Substitutions in a nanobody against a bacterial HPt domain-containing protein

Target sequence: MNDQALVLDMKDLLRNAGDDRELLDELADTFVEEVPGWIGRLRAAVSSGDTGETFSVAHSLNGAVAFFKAAAVQRAAAELEAMGLAARLDGAPERLDRLEAHLRELVEVLRAAPWRR

Starting nanobody sequence: EVQLVESGGGLVQAGDSLRLSCTASGRTDNIGLTAWFRQAPGKEREFVSVIRLDSGSTDYADSVRGRFSISADSAKNTVYLQMNSLKPEDTAVYYCAVSYWLRIKRTYAPEVYQHWGQGTQVTVSS

The predicted pose of the binder on its target:
Amino acid sequence: MNDQALVLDMKDLLRNAGDDRELLDELADTFVEEVPGWIGRLRAAVSSGDTGETFSVAHSLNGAVAFFKAAAVQRAAAELEAMGLAARLDGAPERLDRLEAHLRELVEVLRAAPWRR
Amino acid sequence: EVQLVESGGGLVQAGDSLRLSCTASGRTDNIGLTAWFRQAPGKEREFVSVIRLDSGSTDYADSVRGRFSISADSAKNTVYLQMNSLKPEDTAVYYCAVSYWLRIKRTYAPEVYQHWGQGTQVTVSS
């Protein structure tokens, strides 16, 4: 059983936001709002075999999530990115399921984050 | 991946105009924001201007408002910064930057931007 909870380094995240808590809050809120759109585009691209779109959306998601340094999400997005670049989507639906699970975990952590009081 | 190339910098006299270009290559269809920042010697990088590529909406730092104008040519994947009435204080390396975020309000914050160009030098002499 994988029981390791996703823990965000709050001091590091605030420093990455230039010590601006309002910016950090906005980035977290905006990410939470945009996740469904990112996943919907990826699922449509994977199901239609659109390797270019798979690459582009996964690349953009990986870039956006890098701010939070959520390694599991970044690795899962990078796997889809690489599959799209190689134009080989065998196993991509399962990889997308894993990415979505990691994203749900990150969203829950962001909603519960202490700085958001 | 996205690569950004700035061009159009140079040495000019106070009062002159320059037009900077930022051309994006690679996977550019997901870019939401393109911005210009600048960094003068010994100073921190500062926001200059931003354009939202989906709406064409623009914003400017107070120090350049009314003198600088940002625009986009989507057919060329290029964003321009028209700089009029240049002052010695505008001397800096100018960087373009892009963001995949669509709805961020704090577009002046460099932490919003994921890819940056190498910069182009603008020098304004008296």

The site is mostly helical, spanning an acidic and hydrophobic stretch around target Glu22 to Glu34 and a second surface from Glu53 to Ala64. Numbering is sequential along each chain, not an antibody scheme. All structures and binding outcomes here are computed predictions, not laboratory measurements. Each step modifies the best design so far and is compared with it.

1. Problem: Binder Arg27, in CDR1, rests on target Phe55, and Ile104, in CDR3, on target Glu26, Leu27 and Thr30. Should we prioritize Arg27Lys/Ile104Phe? Solution: No, predicted binding falls. Lysine still meets Phe55, and phenylalanine adds target Leu23. The contacts do not explain the decline, and neither substitution can be singled out.

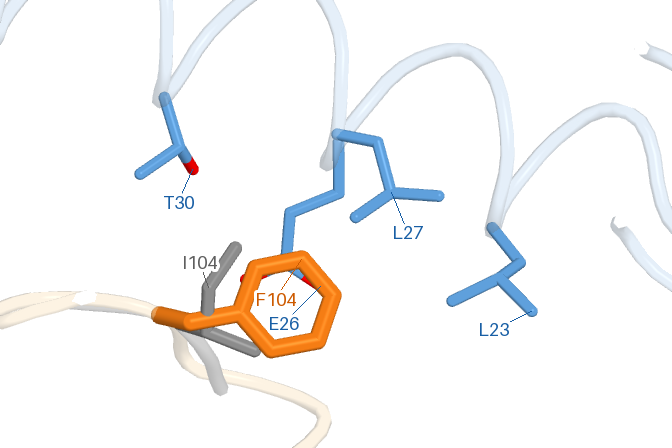
Ile104Phe beside target Leu23, Glu26, Leu27 and Thr30, with the old side chain gray, the new one orange and target residues blue. Throughout, dashed lines are the polar contacts of just the one model drawn; only those that persist from model to model count as bonds in the text.

2. Problem: In CDR3, Tyr100 hydrogen-bonds to target His59 and lies against Ser60, while Gln114 touches target Gly63. Does Tyr100Asp/Gln114Arg weaken or strengthen the grip? Solution: It weakens the predicted grip. Arginine keeps the Gly63 contact and binder Arg103 gains a salt bridge to target Glu33, but aspartate only grazes the surface. Losing tyrosine's ring and hydrogen bond may be the cost, though the pair changes together.

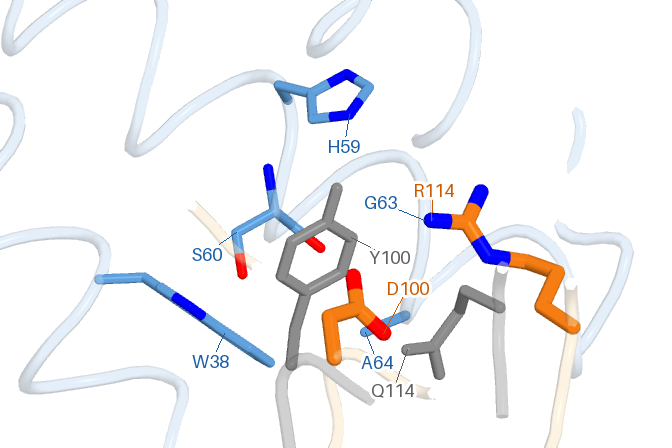
Tyr100Asp/Gln114Arg near target His59, Ser60, Gly63 and Ala64.

3. Problem: CDR1 Asp29 sits near target Glu53, another negative charge. With Asp29Gly, should we expect improvement? Solution: Yes, improvement is expected, and this becomes the best design so far. Glycine only brushes the target. Binder Asn30 trades its hydrogen bonds to target Ser56 and Ser60 for one from its backbone to Ser60. The binder's Arg27 backbone bonds to target His59, against which Tyr100 now packs. Removing the side chain probably relieves repulsion and lets the loop settle.

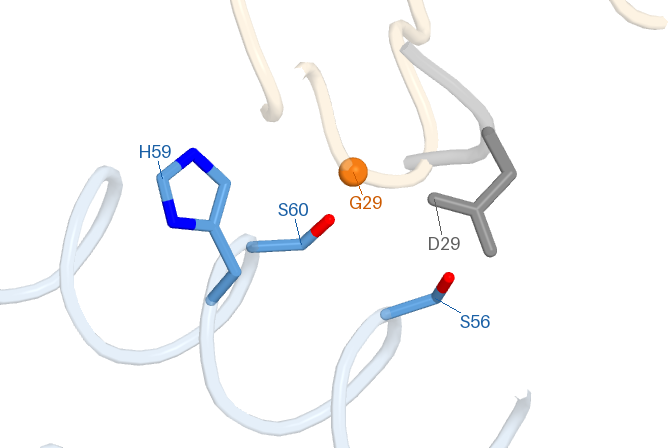
Asp29Gly near target Ser56, His59 and Ser60, with the old binder overlaid on the new pose.

4. Problem: Binder Tyr100 now covers target His59, Ser60 and Gly63, still hydrogen-bonding to His59. What is the expected effect of Tyr100Lys? Solution: It is expected to diminish binding sharply. No reliable binding pose emerges, so there are no new contacts to read. A flexible, charged chain is presumably a poor replacement for the flat ring.

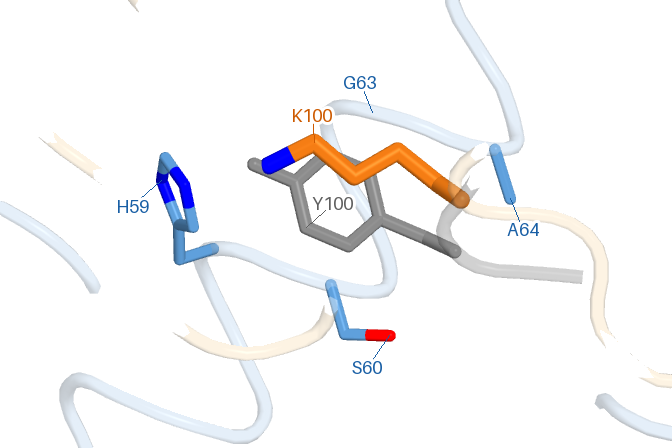
Tyr100Lys with target His59, Ser60, Gly63 and Ala64.

5. Problem: The same tyrosine still lies across target His59, Ser60 and Gly63. Does Tyr100Glu deserve priority? Solution: No, predicted binding falls steeply. Glutamate hydrogen-bonds to target Ser60, but the backbone bonds from binder Arg27 and Asn30 disappear, as does Arg103's salt bridge. Both charges fare badly, suggesting that tyrosine's shape and reach are what count.

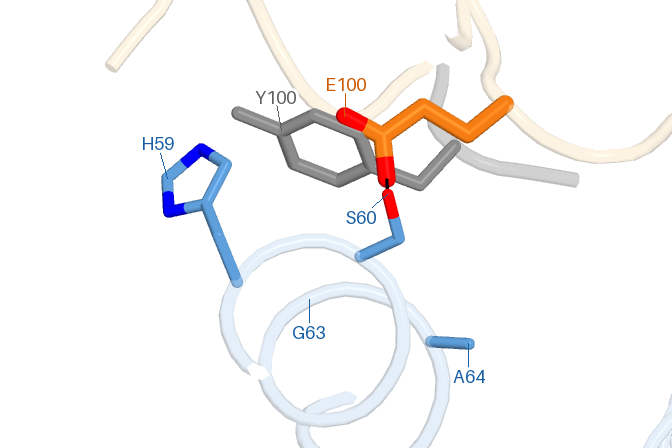
Tyr100Glu with target His59, Ser60, Gly63 and Ala64.

6. Problem: CDR3 Glu111 lies against target Asn16, Ala17 and Leu23. Does Glu111Arg loosen or tighten the grip? Solution: Neither, the predicted grip is essentially unchanged, and glutamate stays. Arginine bonds to the Asn16 backbone and exchanges Leu23 for target Gly18. Charge seems to matter little here.

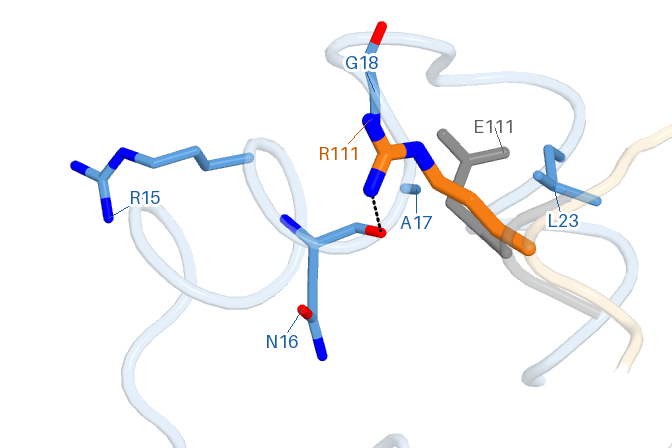
Glu111Arg near target Asn16, Ala17, Gly18 and Leu23.

7. Problem: CDR1 Thr28 only skims target His59. If we introduce Thr28Ser, should the binder improve? Solution: No, expect no meaningful change, so threonine stays. Serine also makes only glancing contacts, and binder Arg27 loses its backbone bond to His59. Neither that bond nor threonine's methyl group appears decisive.

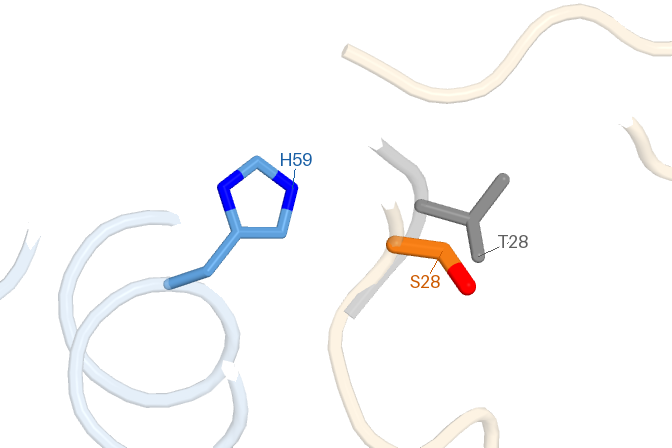
Thr28Ser beside target His59.

8. Problem: Binder Gly29 brushes target Phe55, Ser56, His59 and Ser60, while the backbone of CDR3 Lys105 bonds to target Glu26. What should Gly29Phe/Lys105Tyr do to binding? Solution: It is expected to diminish binding greatly. Tyrosine keeps the backbone bond and leans on Glu26, but phenylalanine finds no stable contact. Binder Arg27 and Asn30 lose their backbone bonds, and Gln114 leaves target Gly63. Bulk at 29 may displace CDR1, although the tyrosine could also contribute.

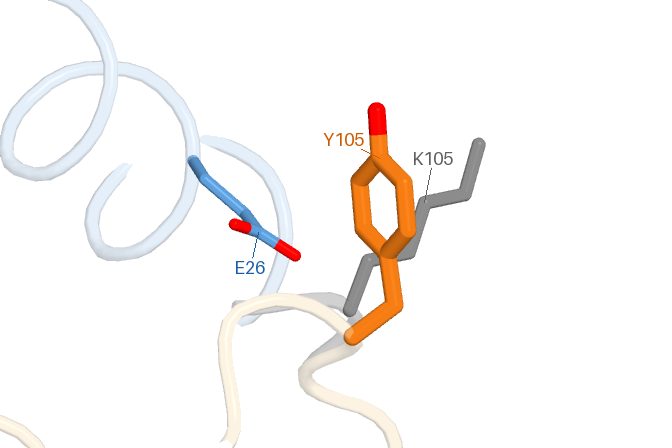
Lys105Tyr beside target Glu26.

9. Problem: Binder Asn30 bonds through its backbone to target Ser60, and CDR3 Trp101 covers target Leu27, Thr30, Phe31, Ala64 and Phe68. Should we prioritize Asn30His/Trp101Leu? Solution: Yes, predicted binding rises, and both carry forward. Histidine keeps the backbone bond, hydrogen-bonds to target Glu53 and fits against Ser56 and Val57. Leucine touches a smaller patch, target Thr30, Trp38 and Ala64. Histidine's added contacts could explain the gain, but neither substitution is tested alone.

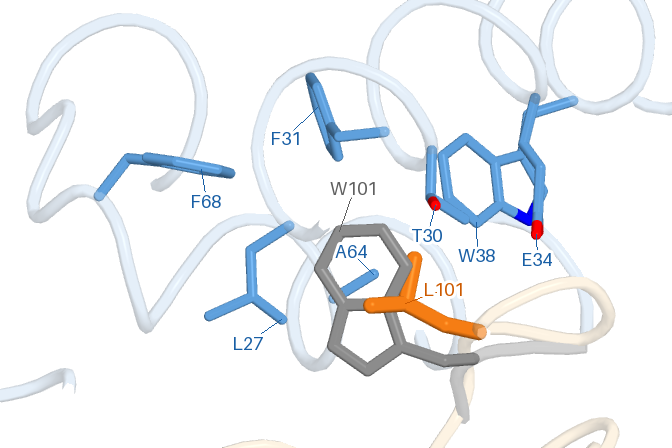
Trp101Leu among target Leu27, Thr30, Phe31, Trp38, Ala64 and Phe68.

10. Problem: CDR3 Val112 just reaches target Leu23 and Leu27. Does Val112Ile weaken or strengthen the hold? Solution: Neither, the modelled hold is about the same, and valine stays. Isoleucine settles against Leu27 while binder Leu101 leaves target Trp38, perhaps trading one hydrophobic contact for another.

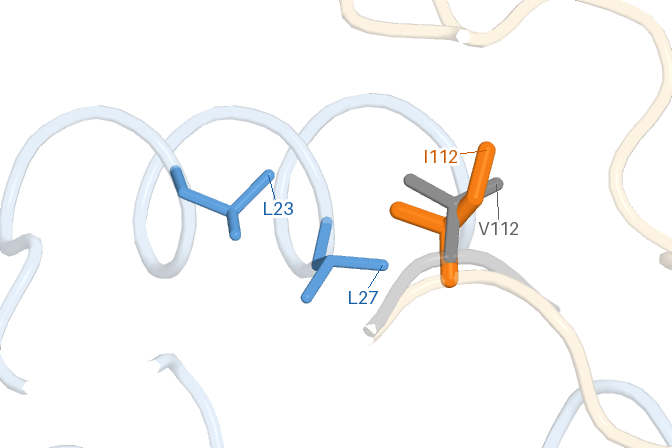
Val112Ile beside target Leu23 and Leu27.

11. Problem: Binder Gly29 grazes target Ser56, His59 and Ser60, and CDR2 Arg52 has no lasting target contact. Should we expect Gly29Asp/Arg52Asp to help? Solution: No, expect a large decline. Asp29 hydrogen-bonds to Ser56 and Asp52 stays clear of the target, while binder Leu101 and Gln114 lose target Trp38 and Gly63 respectively. Added negative charge may suit this acidic site poorly, but the pair leaves the cause open.

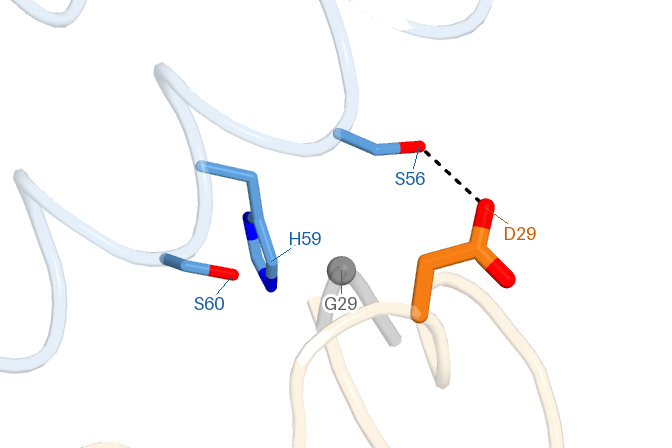
Gly29Asp near target Ser56, His59 and Ser60.

12. Problem: Binder Gly29 again sits lightly by target Ser56, His59 and Ser60. What is the expected effect of Gly29Asp alone? Solution: It is expected to diminish binding sharply, even without Arg52Asp. Aspartate lies near target Glu53. Binder His30 loses its bonds to Glu53 and Ser60, and Tyr100 no longer packs against target His59. Together with steps 3, 8 and 11, this suggests the loop fits best without a side chain at 29, with repulsion a possible further penalty.

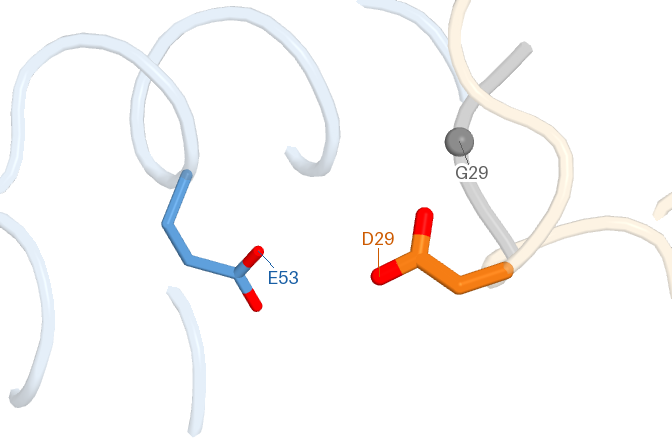
Gly29Asp near target Glu53, with the old binder overlaid on the new pose.

13. Problem: CDR3 Arg106 forms salt bridges with target Glu22 and Glu26, touches Leu23 and bonds to Glu26 through its backbone. Is Arg106Ser worth prioritizing? Solution: There is no particular reason to, as predicted binding is about the same, and arginine stays. Serine keeps the backbone bond and adds its own hydrogen bond to Glu26. The salt bridges may be worth little, as is common where water competes for charges.

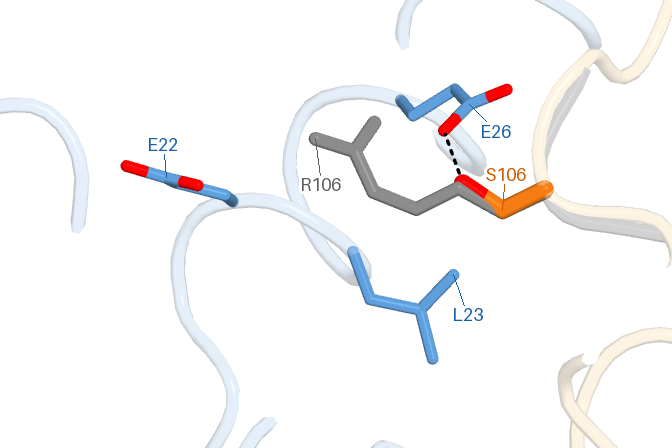
Arg106Ser near target Glu22, Leu23 and Glu26.

14. Problem: Binder Arg27 rests on target Phe55 and Leu85, with a backbone bond to His59. Binder Tyr100 bonds to His59 and spans target Ser60, Gly63 and Ala64. Does Arg27Tyr/Tyr100His loosen or tighten the grip? Solution: It greatly loosens the predicted grip. Tyr27 loses Leu85, His100 retains only Ser60, and binder Leu101 leaves Ala64. A smaller ring at 100 may not span the surface, though position 27 could share the responsibility.

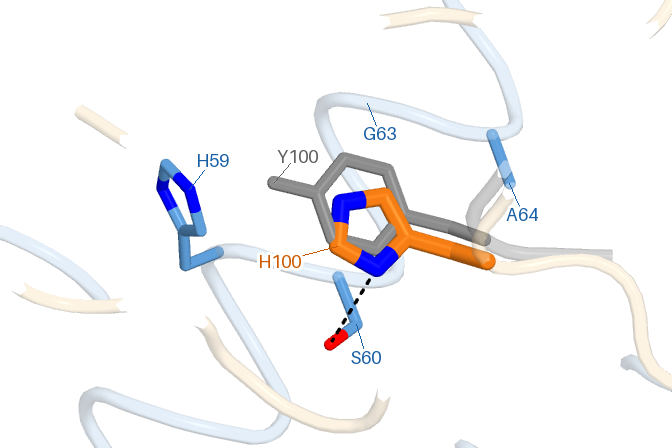
Tyr100His with target His59, Ser60, Gly63 and Ala64.

15. Problem: CDR3 Leu102 bonds through its backbone to target Glu34. If we introduce Leu102Lys, should we expect improvement? Solution: Yes, improvement is expected, and lysine is kept. The backbone bond persists and binder Arg103 now packs against Glu34, although Leu101 loses target Trp38. Lysine may complement the acidic helix, but it also sits near positively charged target Arg41, so the contacts only partly explain the gain.

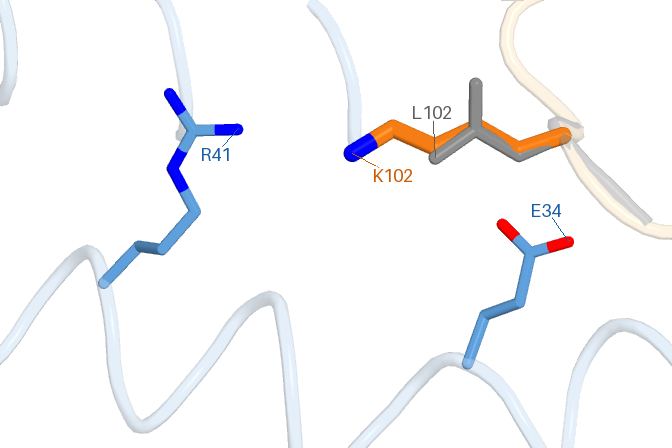
Leu102Lys near target Glu34 and Arg41.

The best design overall carries Asp29Gly/Asn30His/Trp101Leu/Leu102Lys. It is predicted to bind far better than the start, with a confidently modelled interface.

Final nanobody sequence: EVQLVESGGGLVQAGDSLRLSCTASGRTGHIGLTAWFRQAPGKEREFVSVIRLDSGSTDYADSVRGRFSISADSAKNTVYLQMNSLKPEDTAVYYCAVSYLKRIKRTYAPEVYQHWGQGTQVTVSS

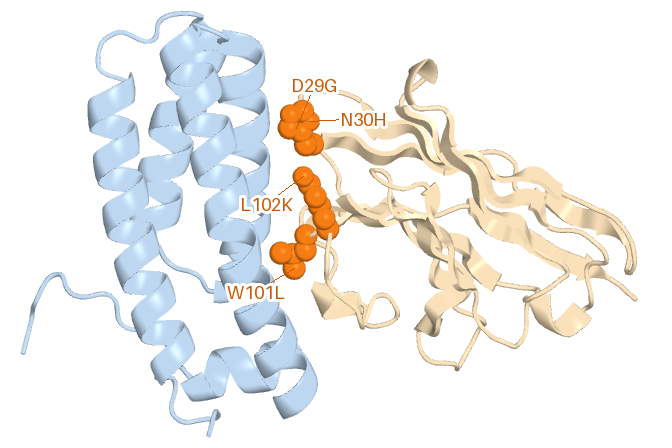
The whole final complex, with the target pale blue, the binder pale orange and side chains that differ from the start as orange spheres.

The predictions favor a binder with tyrosine at 100, lying across target His59, Ser60 and Gly63, and glycine at 29. They also favor histidine at 30, bonding to target Arg41 and Glu53, with leucine at 101, though only as a pair. Along the acidic helix, the favored design uses Lys102, an Arg103 salt bridge to target Glu33, hydrophobic Ile104 and backbone bonds to target Glu26 and Glu34. Binder positions 28, 106, 111 and 112 tolerate the alternatives tried. The predictions argue against lysine or glutamate at 100 and aspartate at 29 and, less certainly because they come in pairs, against aspartate or histidine at 100, phenylalanine at 29 and replacing Arg27.